# Fitting a nanobody to an OmpR family regulator

The binder covers a surface made of a short helix, a neighbouring strand and parts of other helices, where small and nonpolar side chains lie among a few charged ones. This surface belongs to a DNA-binding response regulator of the OmpR family from Inhella, and the sequence used may be just one domain of the protein.

Target sequence: MTLLSLSSADPDLSQLLQAASASGALVAHTSDPEQAQRWLDTLAPDLLLTEASLFARLRTPTCPVLNWTGDARQTRHQLQAWLPALQSSAVVTVLGDVEADLQLGVVRHRTPDGLRRQAAVPAQELRLMIALMRRAGRVVSRGELLDSVWPVHAKPLPRTVDQTVRRLRVGLQPLGLAERLRSLRGLGYRFDPL

Starting nanobody (VHH): DVQLVESGGGSVQAGGSLRLSCAASGRTSINGLRAWFRQAPGKEREFVVAIDLKSGSASYADSVKGRFTISVDNAKDTVYLQMNSLKPEDTAVYYCAAMDLKSQYLSPFQYWGLGTQVTVSS

Computed backbone of the complex, before any changes:
């Protein structure tokens, strides 16, 4: 999927475009309407994201055009129709020495000796990791995880939580974080800070 | 239905000024984009300026930047184009256009005026 962006510089837009790239889009950005027109004429993009006033300077594109209004949360939600791997969460989640980066699809660990390790984590496991990190040190039941991580209309079987935790633990092993993910029999799961 | 009516066109000498008006009437609130386009004889219609009525953000064609200024009177639902330092190359029919920005997707301008003639003599 090829995404073109035409807008003035905006840090929230830049972060959103990086998240789209991390989710598998080929992304090109410019603030110059003439450059955008050249790309529209030569690249046949799947989607254009632009400000309305800059769109007025273009010959009508053959692809759909999303209106960038400056609202990165709204635009991220709209892009999910085009990029299903793009998550609704826009932020890096930090818990001390651990970062979960939904934009890049990675977990990072800064070891006590200052080395930085990272590993790719699939989107479902990453959402589970974020839910546990936001509740660090607290036992989180399977029911709470189901409600926090999965959509209401797509409720999975309870064992899906256990399978997702298992895959997350495997993904955390290269980072030295697998032992901080605790299973508490009969109660749920916990991610330990520090 | 929305109707756009241009006025203020005419003839001036090079270096002169004109002020165009575009009044919107009819069915309700185009919260959106207003623009001026122009078409000289034998040429394709070209973009002049657009303004987003909500944000106030405007974009000018390079050929008119610094000479033309767009402004809005929301109480009268009217957009103005102040044209200064006019050149013979500015001779054209000037069209007002409007785009409804209620959709998350942008589409071509839906509403157009009939145009007003501007003639700049050397």
């Amino acid at each position: 999927m090829t995404l073109l962006s035409l807008s003035s510089a905006d840090p929230d837009l830049s972060q959103l475009l990086q998240a789209a790239s991390a989710s598998g889009a080929l992304v090109a950005h410019t603030s110059d309407p003439e450059q955008a027109q050249r790309w529209l004429d030569t690249l046949a993009p799947d989607l254009l994201l632009t400000e309305a006033s800059l769109f007025a300077r273009l010959r009508t594109p053959t692809c759909p055009v999303l209106n960038w209004t400056g609202d990165a949360r709204q635009t991220r939600h709209q892009l999910q129709a085009w990029l299903p791997a793009l998550q609704s969460s826009a932020v890096v989640t930090v818990l001390g020495d651990v970062e979960a980066d939904l934009q890049l699809g990675v977990v990072r660990h800064r070891t006590p000796d200052g080395l930085r390790r990272q590993a790719a984590v699939p989107a479902q496991e990453l959402r589970l990791m974020i839910a546990l990190m936001r509740r660090a040190g607290r036992v989180v039941s399977r029911g709470e995880l189901l409600d926090s991580v999965w959509p209401v209309h797509a409720k999975p079987l309870p064992r899906t939580v256990d399978q997702t935790v298992r895959r997350l633990r495997v993904g955390l092993q290269p980072l030295g974080l697998a032992e901080r993910l605790r299973s508490l029999r009969g109660l749920g799961y916990r991610f330990d800070p520090l | 239905d929305v109707q756009l009516v241009e006025s203020g066109g005419g003839s001036v000498q090079a270096g002169g000024s004109l002020r165009l008006s575009c009044a919107a009437s009819g069915r309700t609130s185009i919260n959106g984009l207003r623009a001026w386009f122009r078409q000289a004889p034998g040429k394709e219609r070209e973009f002049v300026v657009a303004i987003d009525l909500k944000s106030g953000s405007a974009s000018y064609a390079d050929s008119v930047k610094g000479r033309f200024t767009i402004s809005v009177d929301n109480a009268k639902d009217t957009v103005y184009l102040q044209m200064n330092s006019l050149k013979p190359e500015d001779t054209a029919v000037y069209y007002c256009a409007a785009m409804d920005l209620k959709s998350q997707y942008l589409s071509p301008f839906q509403y157009w005026g009939l145009g007003t003639q501007v003639t700049v003599s050397s």

All structures and binding effects described here come from computation, not from experiment. Residues are numbered sequentially along each chain, without an antibody numbering scheme. Mutations are always in the binder, and each variant is built on and compared with the template, the best design up to that point.

## 1. p.Ser59Phe

Binder Ser59, in CDR2, rests against target Ser53 and hydrogen-bonds to target Arg57. Phenylalanine here is predicted to be severely damaging. The variant cannot be placed reliably on the target, perhaps because the ring needs more room than this site offers.

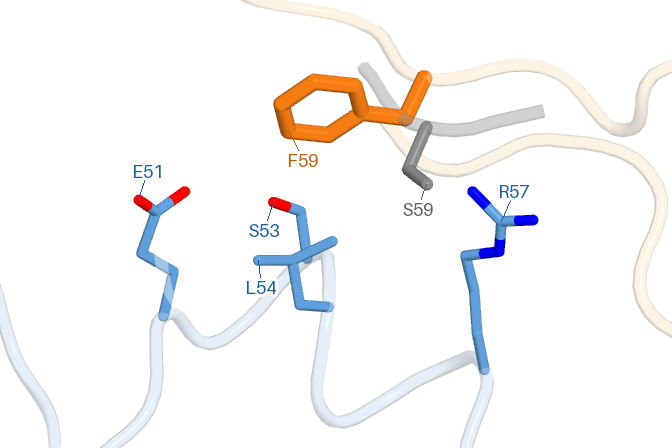
Close-up of p.Ser59Phe with target Glu51, Ser53, Leu54 and Arg57, showing the old side chain in gray, the new in orange and target residues in blue. Only one of the repeated predictions is pictured each time, with dashes for its possible hydrogen bonds; the text goes by what most predictions agree on, which may be fewer bonds.

## 2. p.Phe109Trp

In CDR3, binder Phe109 lies against Ala56 of the target's short helix. The tryptophan variant ranks far lower. The new ring still meets Ala56, but binder Leu33 leaves target Ser53, and binder Ser59 and Tyr60 lose their hydrogen bonds to target Arg57. The extra bulk probably shifts the binder on the helix.

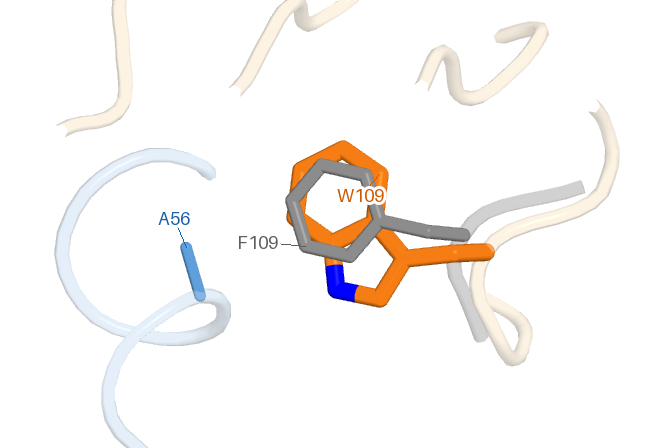
Close-up of p.Phe109Trp with target Ala56.

## 3. p.Phe109Tyr

This mutation adds only a hydroxyl to the ring that contacts target Ala56. The result is a large predicted loss, with no dependable binding arrangement. A hydroxyl is costly to bury without a partner, and the methyl group of alanine cannot provide one, which may be the difficulty.

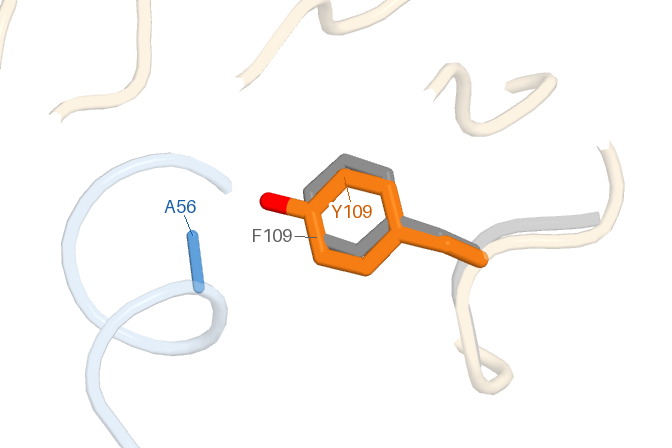
Close-up of p.Phe109Tyr with target Ala56.

## 4. p.Gln104Pro

Binder Gln104, in CDR3, makes a backbone-to-backbone hydrogen bond with target Asn67, and both touches and hydrogen-bonds to target Gln78. Proline is predicted to be advantageous and enters the template. It gives up the hydrogen bond to Gln78 but keeps the packing there and the backbone link to Asn67. Its ring restricts the backbone, plausibly holding the loop in a shape that suits the target's strand.

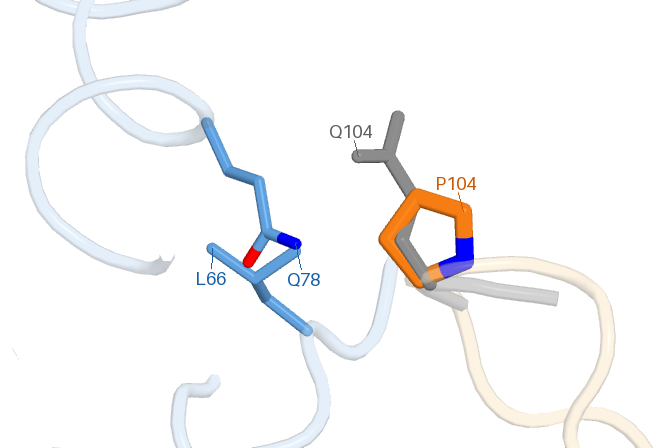
Close-up of p.Gln104Pro with target Leu66 and Gln78.

## 5. p.Ser107Gly

Ser107 of the binder's CDR3 only grazes target Phe55. The glycine variant ranks higher and becomes the template. Contact with Phe55 stays marginal, and binder Ser59 loses its hydrogen bond to target Arg57, so the contacts do not explain the gain. Glycine may allow a more comfortable backbone turn.

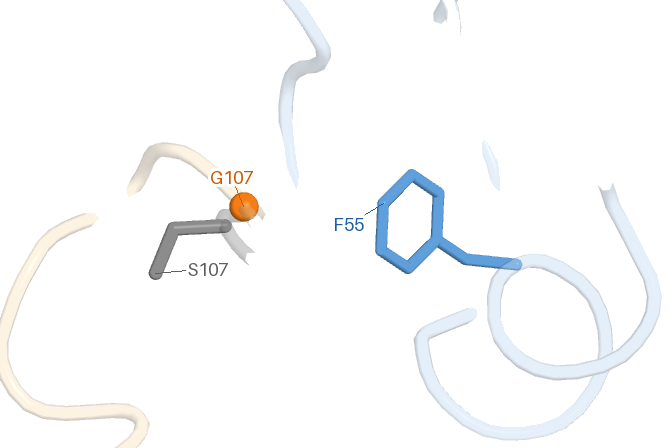
Close-up of p.Ser107Gly with target Phe55.

## 6. p.Leu106Val

Binder Leu106, in CDR3, nestles among target Ala52, Phe55, Val65 and Asn67, and its backbone hydrogen-bonds to that of Val65. With valine, the design is a much poorer predicted binder. No convincing complex emerges. The shorter side chain probably cannot fill this largely nonpolar site between helix and strand.

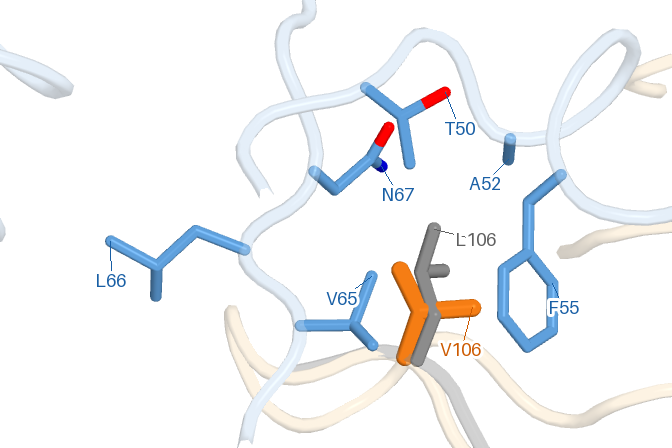
Close-up of p.Leu106Val with target Thr50, Ala52, Phe55, Val65, Leu66 and Asn67.

## 7. p.Leu33Val

From CDR1, binder Leu33 reaches target Ala52 and Ser53. Shortening it to valine brings a predicted loss. Val33 keeps only Ala52, while binder Leu101 loses its own contact with that alanine and binder Tyr105 gains one with target Val65. Leucine's reach seems to help seat the binder on the helix.

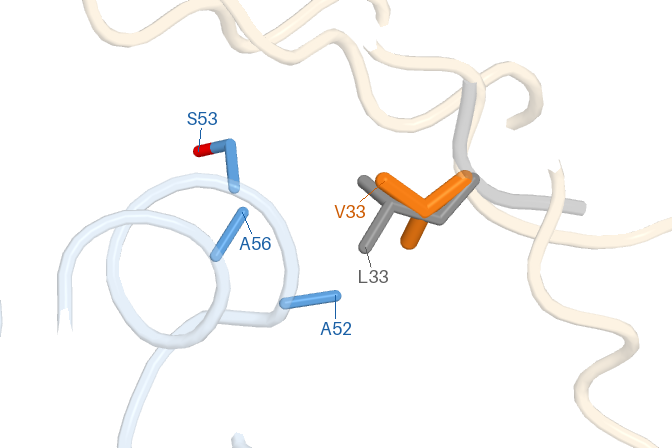
Close-up of p.Leu33Val with target Ala52, Ser53 and Ala56.

## 8. p.Ala50Gln

Binder Ala50, in CDR2, sits just within reach of target Ser53 and Ala56. Glutamine ranks far below the template, and the binder's position becomes uncertain. Light contact need not mean spare room: a long, polar side chain may be too much for this gap.

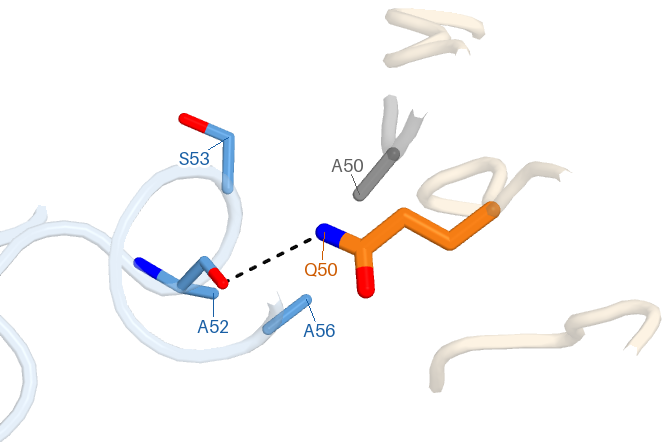
Close-up of p.Ala50Gln with target Ala52, Ser53 and Ala56.

## 9. p.Ser59Leu

In the current template, binder Ser59 lies against target Ser53, Leu54 and Arg57. Leucine is predicted to be strongly damaging. It touches the same residues, but the polar network around it comes apart. Binder Ser57 loses its hydrogen bond to target Ser53, and target Arg57 loses both its hydrogen bond to the backbone of binder Tyr60 and its salt bridge to binder Asp62. Together with the phenylalanine result, this suggests that position 59 must stay small for its neighbours to reach the target.

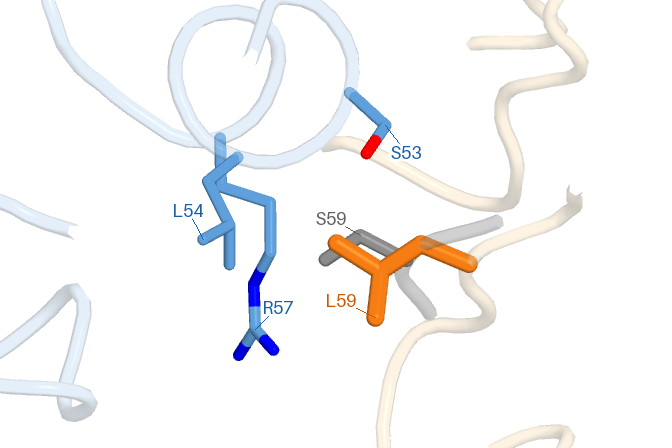
Close-up of p.Ser59Leu with target Ser53, Leu54 and Arg57.

## 10. p.Leu33Ile/p.Phe109Tyr

These mutations alter the binder's leucine beside target Ala52 and Ser53 and its phenylalanine beside target Ala56. The pair ranks much lower and yields no trustworthy complex. Tyrosine alone was already very unfavorable in the starting design, so the effect of isoleucine cannot be separated out.

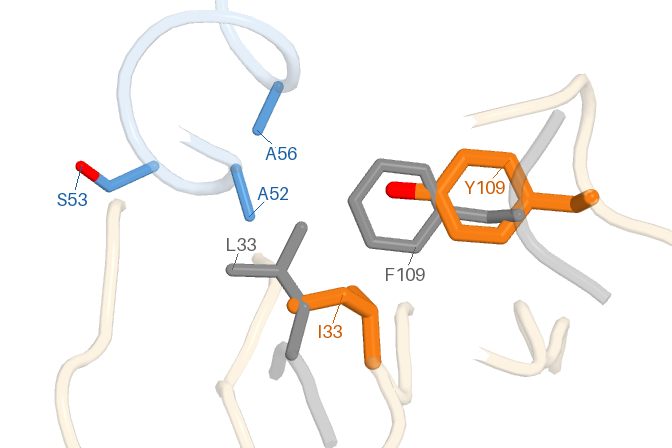
Close-up of p.Leu33Ile/p.Phe109Tyr with target Ala52, Ser53 and Ala56.

## 11. p.Leu33Thr

Threonine replaces the binder's leucine at target Ala52 and Ser53. The predicted loss is large, and the binder finds no well-defined position. Threonine is shaped like valine but carries a hydroxyl, so it probably adds unwelcome polarity to the same lack of reach.

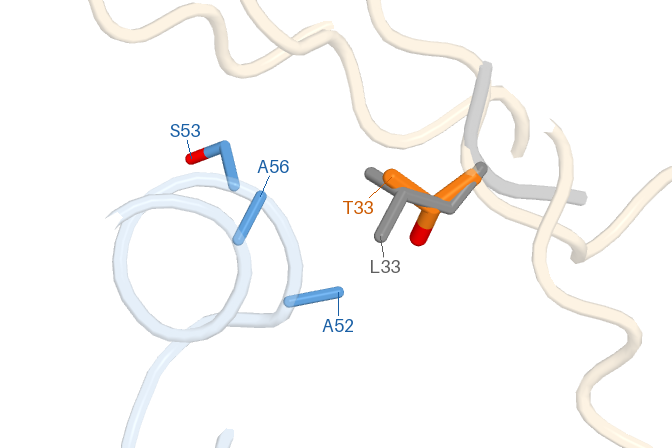
Close-up of p.Leu33Thr with target Ala52, Ser53 and Ala56.

## 12. p.Phe109Lys

Here the binder's ring against target Ala56 gives way to a flexible, positively charged chain. This variant is a far poorer predicted binder, with no reliable placement. Lysine likely fails to reproduce the flat nonpolar surface, and alanine offers its charge no partner.

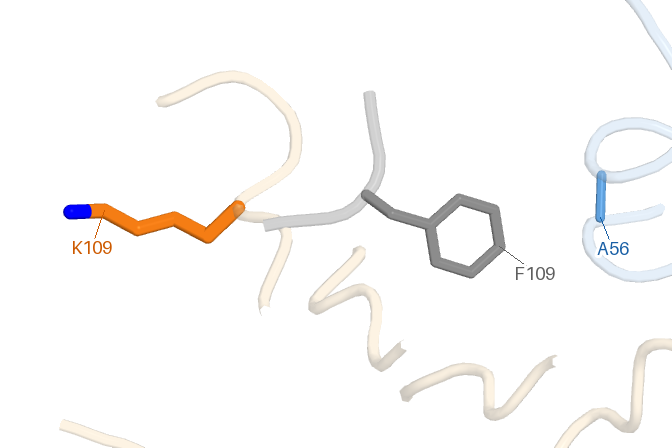
Close-up of p.Phe109Lys with target Ala56, the variant laid onto the template's pose.

## 13. p.Ser57Lys/p.Ala58Thr

In CDR2, binder Ser57 hydrogen-bonds to target Glu51 and Ser53, while binder Ala58 only brushes Ser53. The pair gives a predicted gain, and both mutations join the template. Lys57 trades serine's hydrogen bonds for a salt bridge with Glu51, and Thr58 remains at the fringe of Ser53. Pairing opposite charges is a plausible explanation, but neither mutation is tested alone, so the credit cannot be assigned.

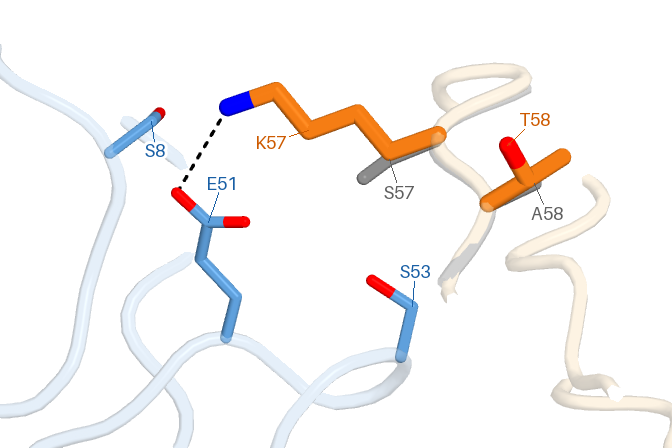
Close-up of p.Ser57Lys/p.Ala58Thr with target Ser8, Glu51 and Ser53.

## 14. p.Pro104Arg

Binder Pro104 holds the backbone link to target Asn67 and leans on target Gln78. Arginine ranks lower. It keeps both interactions, adds a hydrogen bond to the Asn67 backbone, and touches and hydrogen-bonds to target Gln74. These extra contacts do not account for the loss. As with the original glutamine, a flexible residue may forfeit the loop restraint that proline supplies.

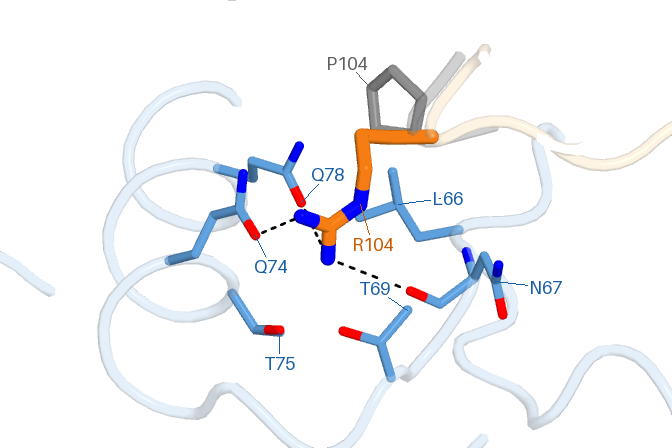
Close-up of p.Pro104Arg with target Leu66, Asn67, Thr69, Gln74, Thr75 and Gln78.

## 15. p.Phe109Tyr

Tyrosine is tried again on the updated template, where binder Phe109 still rests on target Ala56. It is predicted to be damaging, though less severely than before. This time a complex is modelled, with Tyr109 making only faint contact with Ala56. The hydroxyl may keep the ring from settling against the helix.

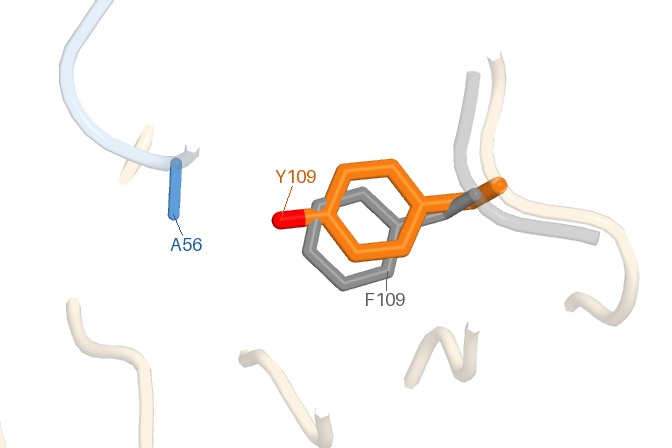
Close-up of p.Phe109Tyr with target Ala56.

## 16. p.Phe109Arg

Arginine takes the place of the binder's phenylalanine at target Ala56. The variant ranks far lower and has no credible docked arrangement. As with lysine, a charge seems ill suited to this nonpolar contact.

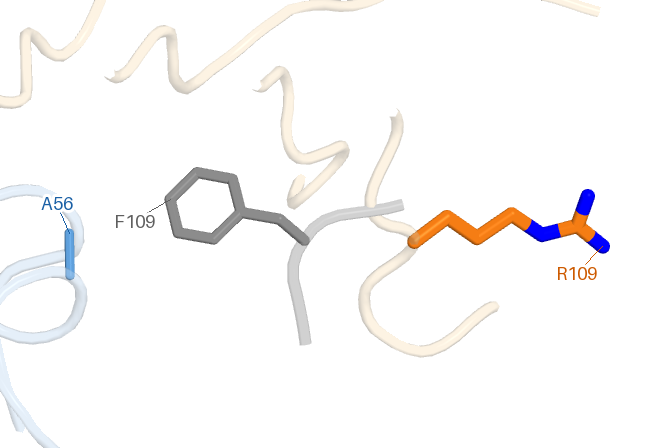
Close-up of p.Phe109Arg with target Ala56, the variant laid onto the template's pose.

## The resulting design and what the target wants

The best design is variant 13, carrying p.Ser57Lys/p.Ala58Thr/p.Gln104Pro/p.Ser107Gly. It is a far better predicted binder than the starting nanobody, and its interface is modelled with confidence.

Final sequence: DVQLVESGGGSVQAGGSLRLSCAASGRTSINGLRAWFRQAPGKEREFVVAIDLKSGKTSYADSVKGRFTISVDNAKDTVYLQMNSLKPEDTAVYYCAAMDLKSPYLGPFQYWGLGTQVTVSS

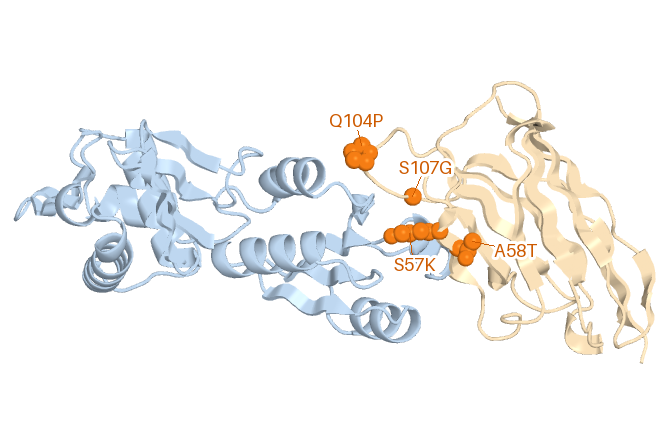
The whole final complex, with the target in pale blue, the binder in pale orange and side chains that differ from the start as orange spheres.

The predictions favor closely fitted nonpolar side chains along the target's short helix: binder Leu33 at Ala52 and Ser53, binder Phe109 at Ala56, and binder Leu106 between the helix and the strand. Along that strand, they favor a CDR3 that bonds through its backbone to target Val65 and Asn67, with proline at binder position 104 and glycine at 107. In CDR2, they favor small residues at 50 and 59, and the Lys57 and Thr58 pair, with the lysine facing target Glu51.

Other binder contacts persist without being tested by mutation. Phe47, the Tyr60 backbone and Asp62 engage target Arg57, although Asp62 also lies near the like-charged target Glu34. Met99 meets target Phe55, Leu101 meets target Ala52, and Tyr105 touches target Pro64 and Leu66 while hydrogen-bonding to target Trp82.

The changes to avoid, according to the predictions, are shorter side chains at binder positions 33 and 106, added bulk at 50 and 59, a larger ring, hydroxyl or positive charge at 109, and trading the proline at 104 for a long, flexible residue, even one that makes more contacts.